# Designing a minibinder for an AadA-domain protein

The target is an adenylyltransferase AadA C-terminal domain-containing protein from Actinomycetes: MIPRPEPMPDLALLISMTLTGDSPLTGPRPADVLAPVPHADLVRASVAGIPGLLDDLEGDTRNVLLTFARIWTTLSTGRIMPKDAAAEWAIGRLPREHRAVLEHARQLYLNCPYADERWSKALRTQVRPHVDHVLAEIEGLSSGVG

The starting binder has 65 residues: SRETHRRIEARARERLRDVPPELAERVAHTATNQVNDAAELVGDSDETLDFLVDLTVARLLEEAQ

In silico complex, binder last:
């Protein structure tokens, strides 16, 4: 469960952001019912969730990697993006040696039933170095070193 | 969580029981991912999951036309 210390976006807006990223919202009053989440609160909520993600890394690898990508994207852009789009964004910014593991996670998300998730031995060994890299990016963003 | 993911998938497949199987499989896969992503942010009560699944399945079926 992600903590929500500030007003939450309207459900319709949240669904739209989850599905389309920053695409224009449909519906009569998204702006009237939503307040922006201050950047500091977004950072705090994202960072607070990291220990739980690390605990789940081995048992829920695909979802954890995609969630790290979403955290990184959100802290970098201020937008909550669909996990597919967040992964694509992150892949474009990763060093080549860290891309394969996230690309596999993205392909599993798009094409593979959750119960059928599989990781080759070669990819499995690349997971922790990938996570270490993304955590360093997130740490830089959360400390305000801009 | 994996349990929440299973709860969502069951709901989606129930709403798709009268849809042709190939389409139902694609919609169930996509809806389950999208609803799970939303539930991570807004909660996973039965009422919330019913709402999110109804909305998402209806939209995806409309888009598939």
């Amino acid at each position: 469960m992600i903590p929500r210390p500030e007003p939450m976006p309207d459900l319709a807006l949240l669904i739209s952001m989850t599905l389309t990223g920053d695409s224009p919202l449909t519906g009569p009053r998204p702006a009237d019912v939503l307040a922006p989440v201050p950047h500091a609160d977004l950072v705090r909520a994202s960072v607070a969730g990291i220990p739980g993600l690390l605990d789940d890394l081995e048992g829920d690898t695909r979802n954890v990697l995609l969630t790290f990508a979403r955290i990184w994207t959100t802290l970098s852009t201020g937008r909550i993006m669909p996990k597919d789009a967040a992964a694509e964004w992150a892949i474009g910014r990763l060093p080549r040696e860290h891309r394969a593991v996230l690309e596999h996670a993205r392909q599993l998300y798009l094409n593979c039933p959750y119960a059928d998730e599989r990781w080759s031995k070669a990819l499995r060994t690349q997971v922790r170095p990938h996570v270490d890299h993304v955590l360093a990016e997130i740490e830089g963003l959360s400390s305000g070193v801009g | 969580s994996r349990e929440t993911h299973r709860r969502i998938e069951a709901r989606a497949r129930e709403r798709l029981r009268d849809v042709p199987p190939e389409l139902a499989e694609r919609v169930a896969h996509t809806a389950t991912n999208q609803v799970n992503d939303a539930a991570e942010l807004v909660g996973d009560s039965d009422e919330t999951l019913d709402f999110l699944v109804d909305l998402t399945v209806a939209r995806l079926l409309e888009e598939a036309q």

The binder's first helix lies against target Gly59, Asp60, Tyr114 and Glu117. Its second meets target Tyr109, Leu110 and Cys112, polar Asn63 and Lys83, and nonpolar Leu11 and Ile80. All structures and reported effects on binding come from computation, not experiment. Every substitution is in the binder.

## Variant 1

Q: Are H5R and H29Q likely to strengthen binding?

A: No, they probably weaken it greatly. In the starting binder, His5 rests on target Tyr114, while His29 hydrogen-bonds to the target's Tyr109 and Leu110 backbone and presses against Leu110 and Cys112. The variant has no reliable placement. Losing either ring could be responsible.

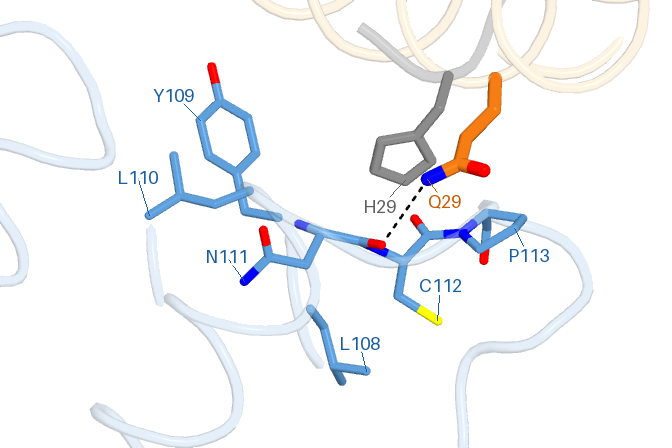
H29Q near target Tyr109, Leu110 and Cys112, with the old side chain gray, the new one orange and target residues blue. These views use one predicted model apiece and draw its polar contacts as dashes; the description keeps to bonds found in a majority of the models.

## Variant 2

Q: How would binding shift with N33M and D44V?

A: It would likely weaken sharply. Binder Asn33 lies against target Tyr109 and hydrogen-bonds to its backbone, a bond methionine's side chain is poorly suited to make. Loop residue Asp44 has no lasting contact. The new complex is too uncertain to interpret.

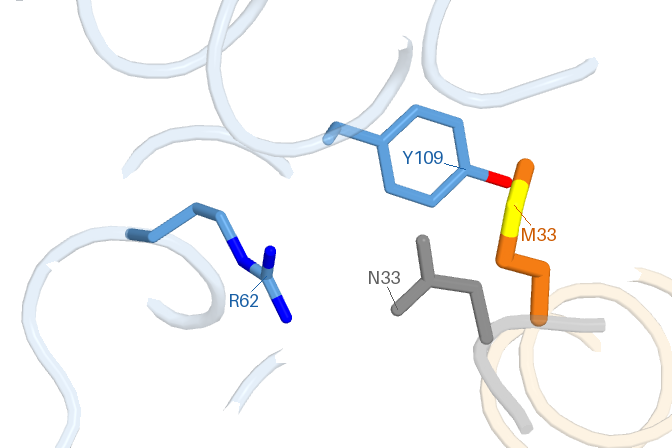
N33M near target Arg62 and Tyr109.

## Variant 3

Q: Do T32S and N36Q make the modelled association less stable?

A: No, it becomes more stable, and both enter the running best. Neither residue at position 32 holds a target contact. Binder Asn36 grazes target Asn63 and Lys83, whereas the longer Gln36 brushes Arg62, Asn63 and Tyr114. Such faint contacts leave the gain unexplained.

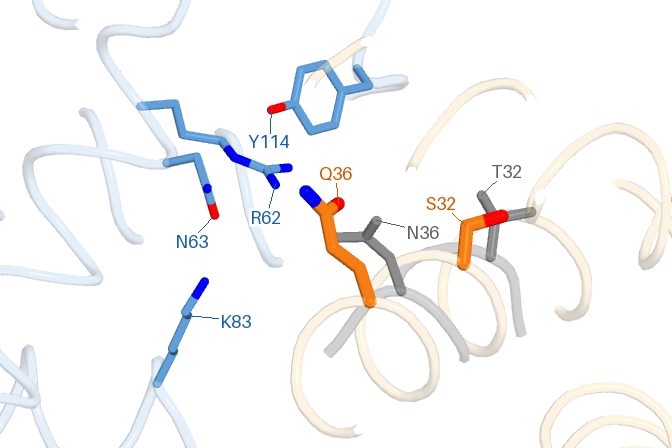
T32S and N36Q with target Arg62, Asn63, Lys83 and Tyr114.

## Variant 4

Q: Are E40S and V42A likely to tighten binding?

A: No, they probably loosen it considerably. In the running best, Glu40 hydrogen-bonds to target Asn63 and forms salt bridges with Arg70 and Lys83. Short, neutral serine only skims target Met1 and Arg70. Shrinking Val42 trades target Ile15 for Ala12. Binder Asp37 gains a salt bridge to Arg70 but loses its bonds to Lys83 and Tyr109, suggesting a disrupted polar network.

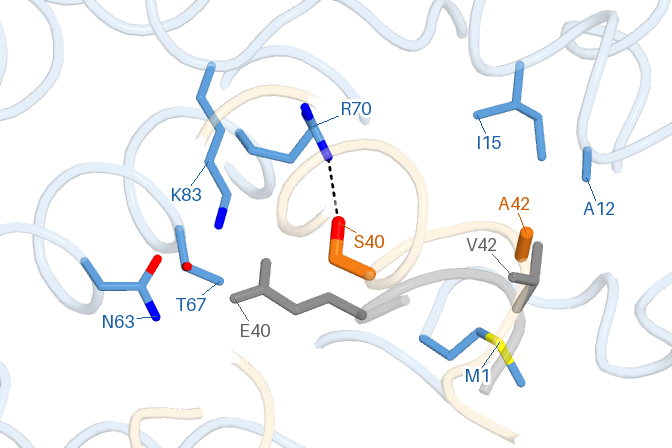
E40S and V42A with target Ala12, Ile15, Asn63, Arg70 and Lys83.

## Variant 5

Q: How would binding respond to H5M and V42Y?

A: It would likely weaken. Methionine keeps binder His5's contact with target Tyr114. Tyrosine meets target Leu34 instead of Val42's partner, Ile15, and the binder shifts. The ring may be too bulky for valine's spot.

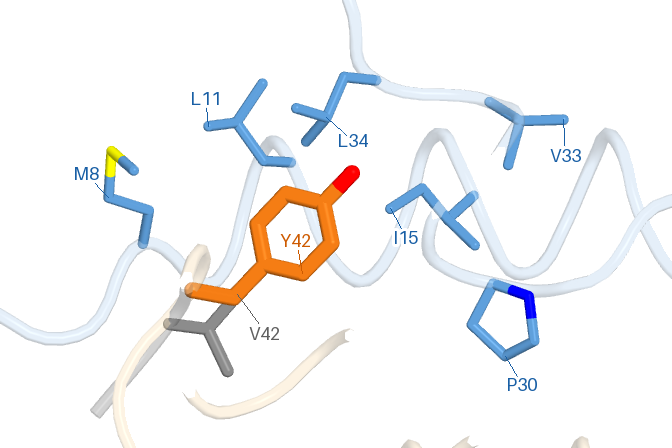
V42Y near target Leu11, Ile15 and Leu34.

## Variant 6

Q: Are S1A and E40I predicted to destabilize the complex?

A: Yes, severely, and no clear binding geometry emerges. Binder Ser1 only grazes target Asp60, so the likelier cause is isoleucine, which cannot reproduce Glu40's bonds to target Asn63, Arg70 and Lys83.

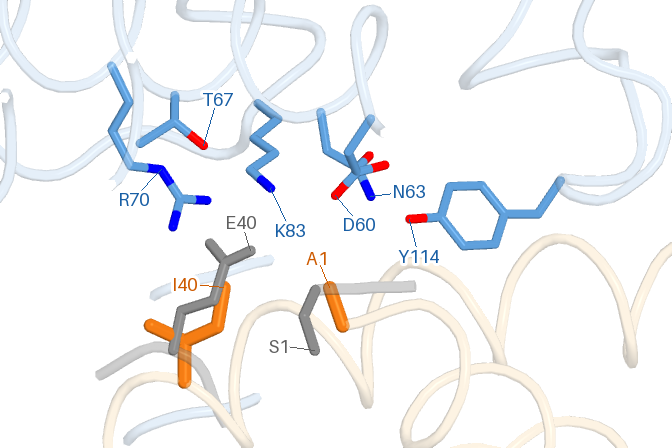
S1A and E40I with target Asp60, Asn63, Arg70 and Lys83.

## Variant 7

Q: Are H5R and H29F likely to strengthen binding?

A: Yes, likely, and both join the running best. Binder Arg5 keeps histidine's contact with target Tyr114. Phe29 gives up hydrogen bonds to the target backbone but spreads across Leu110, Asn111, Cys112 and Pro113. Binder Gln36 also gains a hydrogen bond to Tyr114. Variant 1 shares H5R, so the contrast suggests that a ring suits position 29, although the designs also differ at 32 and 36.

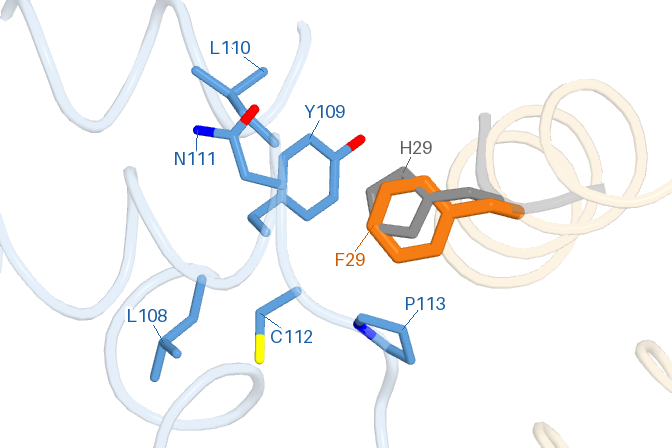
H29F beside target Leu110, Asn111, Cys112 and Pro113.

## Variant 8

Q: How would binding shift if the binder took on R5N and N33S?

A: It would probably weaken greatly, and the binder's position becomes uncertain. Both side chains get shorter, perhaps falling short of target Tyr114, where Arg5 rests, and the Tyr109 backbone, which Asn33 bonds to.

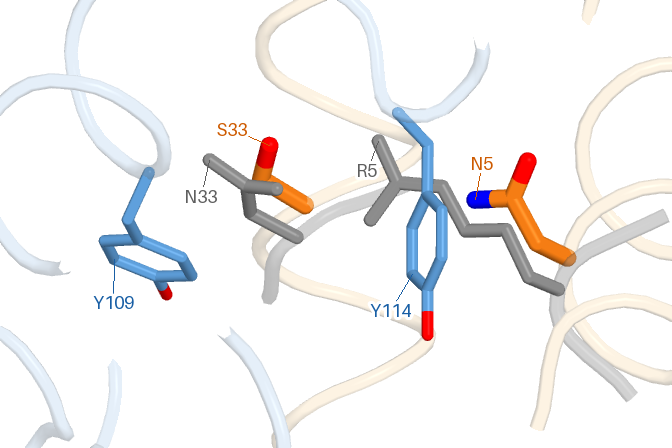
R5N and N33S with target Tyr109 and Tyr114.

## Variant 9

Q: Do N33T and Q36N make the computed association less stable?

A: Yes, much less, with no dependable model of the complex. The replacements remain polar but may lack the reach for binder Asn33's hydrogen bond to target Tyr109 and Gln36's to Tyr114.

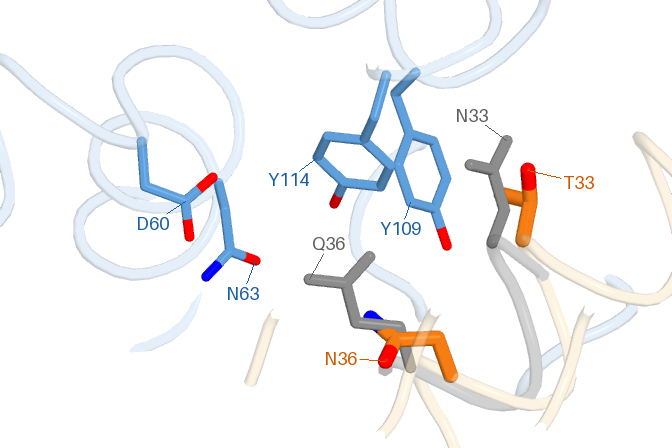
N33T and Q36N with target Asp60, Asn63, Tyr109 and Tyr114.

## Variant 10

Q: Are L41F and L52S likely to improve binding?

A: No, they probably weaken it substantially. Binder Leu41 leans on target Arg70, and phenylalanine adds Thr18 and Ile80. Position 52, in the third helix, just brushes target Ile15 either way. The binder moves, gaining salt bridges to target Asp60 and Arg70 but losing those to Glu117 and Lys83. Added bulk or a loosened binder core might explain the movement.

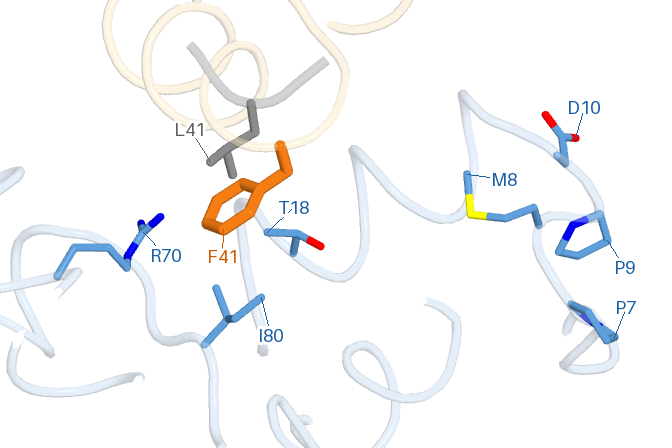
L41F near target Thr18, Arg70 and Ile80.

## Variant 11

Q: What would S1N and Q36T do to binding?

A: It would likely fall sharply. Position 1 stays in slight contact with target Asp60. Threonine, probably too short, loses Gln36's hydrogen bond to target Tyr114. The binder shifts, and its Arg2 lets go of Tyr114 and Glu117.

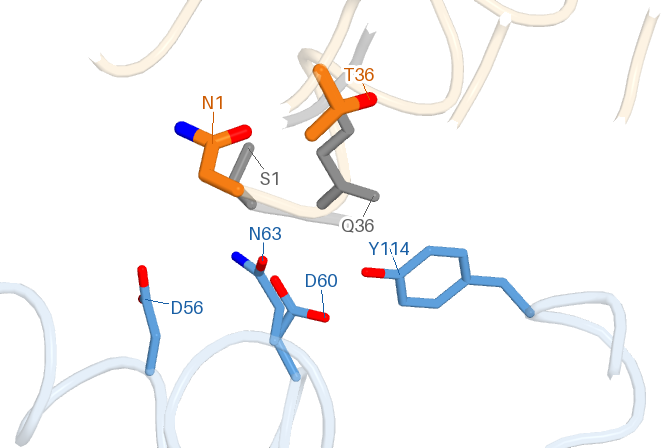
S1N and Q36T with target Asp56, Asp60, Asn63 and Tyr114.

## Variant 12

Q: Are S1Y and L41F expected to destabilize the association?

A: Yes, strongly. Rings replace binder Ser1, which skims target Asp56 and Asp60, and Leu41, which rests on Arg70. Either could crowd the interface, but the placement is too doubtful to tell.

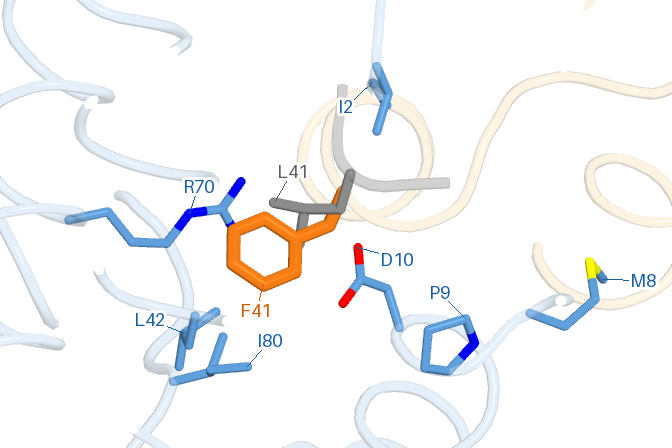
L41F near target Met8, Arg70 and Ile80.

## Variant 13

Q: Are R5L and E40A likely to strengthen binding?

A: No, a large loss is predicted, with no settled arrangement. Leucine offers less reach than binder Arg5 toward target Tyr114. Alanine removes Glu40's charge opposite target Arg70 and Lys83, a plausible weakness shared with variants 4 and 6.

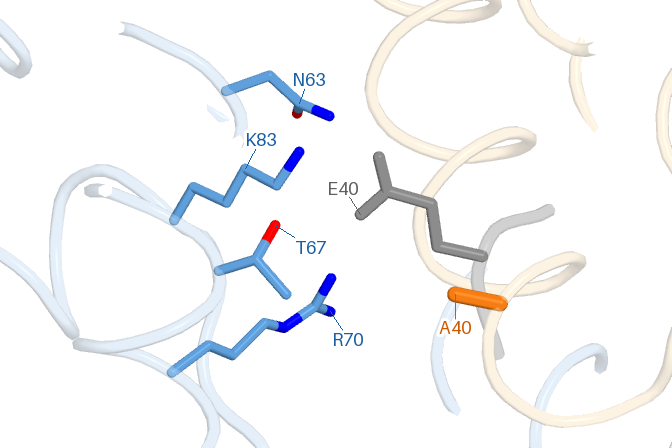
E40A near target Asn63, Arg70 and Lys83.

## Variant 14

Q: How would binding change with N33L and L55I?

A: It would probably weaken greatly, and the model cannot place the binder reliably. Binder Leu55 has no persistent target contact. Leucine roughly matches Asn33 in size but lacks its amide, hinting that the hydrogen bond to target Tyr109 matters.

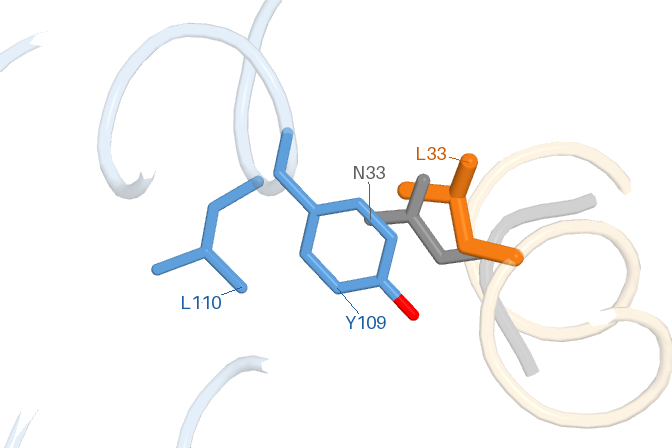
N33L near target Tyr109 and Leu110.

## Variant 15

Q: Do S1Y and F29L make the predicted complex less stable?

A: Yes, far less, and its geometry is unresolved. Leucine lacks the flat face that binder Phe29 lays across target Leu110 through Pro113. However, S1Y, near target Asp56 and Asp60, also appears in variant 12 and could be responsible.

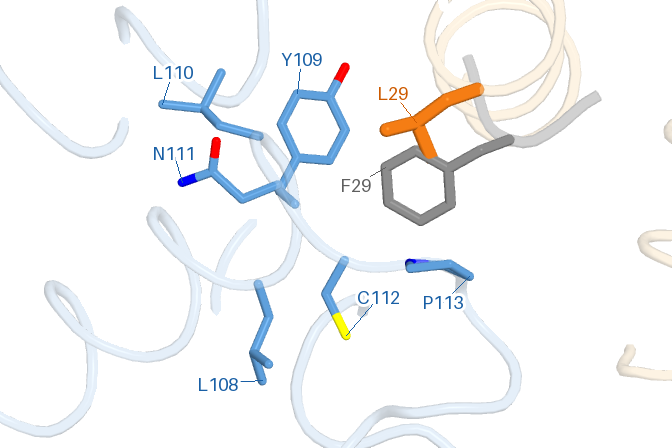
F29L beside target Leu110, Asn111, Cys112 and Pro113.

## Variant 16

Q: Are A28V and F51W likely to strengthen binding?

A: Yes, likely, and both are kept. Position 28 stays clear of the target. Binder Phe51 has no stable contact in the running best, but the larger tryptophan reaches nonpolar target Met8 and Ala12. The binder shifts, and its Arg2 settles against target Asp60. The added nonpolar contact plausibly helps, though neither substitution is tested alone.

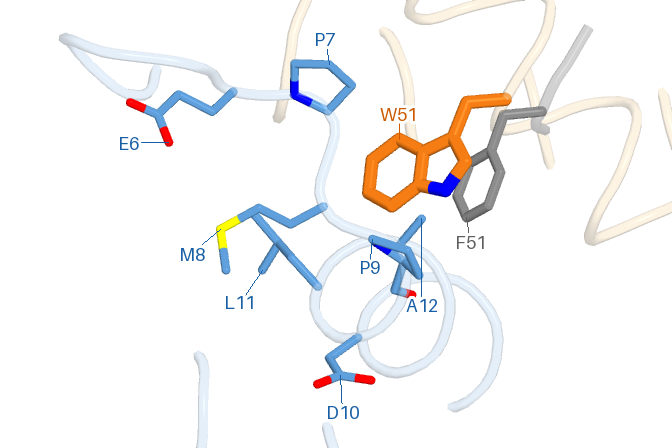
F51W near target Met8, Leu11 and Ala12.

## The resulting design

Variant 16 is the overall best, carrying H5R, A28V, H29F, T32S, N36Q and F51W: SRETRRRIEARARERLRDVPPELAERVVFTASNQVQDAAELVGDSDETLDWLVDLTVARLLEEAQ

Its interface is confidently modelled, and it is predicted to bind far better than the starting design.

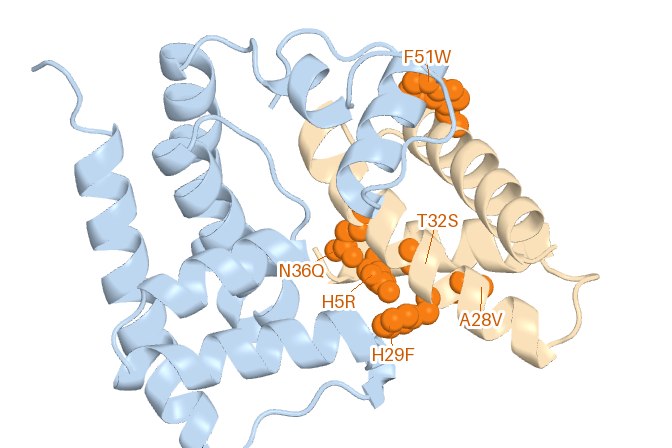
The final complex, with the target pale blue, the binder pale orange and side chains that differ from the start as orange spheres.

## What the target wants

Substitutions come in pairs, so individual preferences remain inferences. The predictions favor an aromatic ring at binder position 29, across target Tyr109 through Pro113, and asparagine at 33, bonding to the Tyr109 backbone. Around target Tyr114, they favor Gln36's long amide, arginine or histidine at 5, and Arg2, which also pairs with target Glu117.

Acidic binder residues Asp37 and Glu40 suit the target's basic Lys83 and Arg70. Moderate nonpolar side chains fit at 41, against target Ile80, and 42, against Leu11 and Ile15, while tryptophan at 51 covers target Met8 and Ala12.

The predictions argue against replacing Asn33, neutralizing Glu40, shortening Gln36 or putting rings at 41 or 42. Every variant altering Ser1 also fares poorly. Above all, they disfavor new contacts that cost the established polar ones.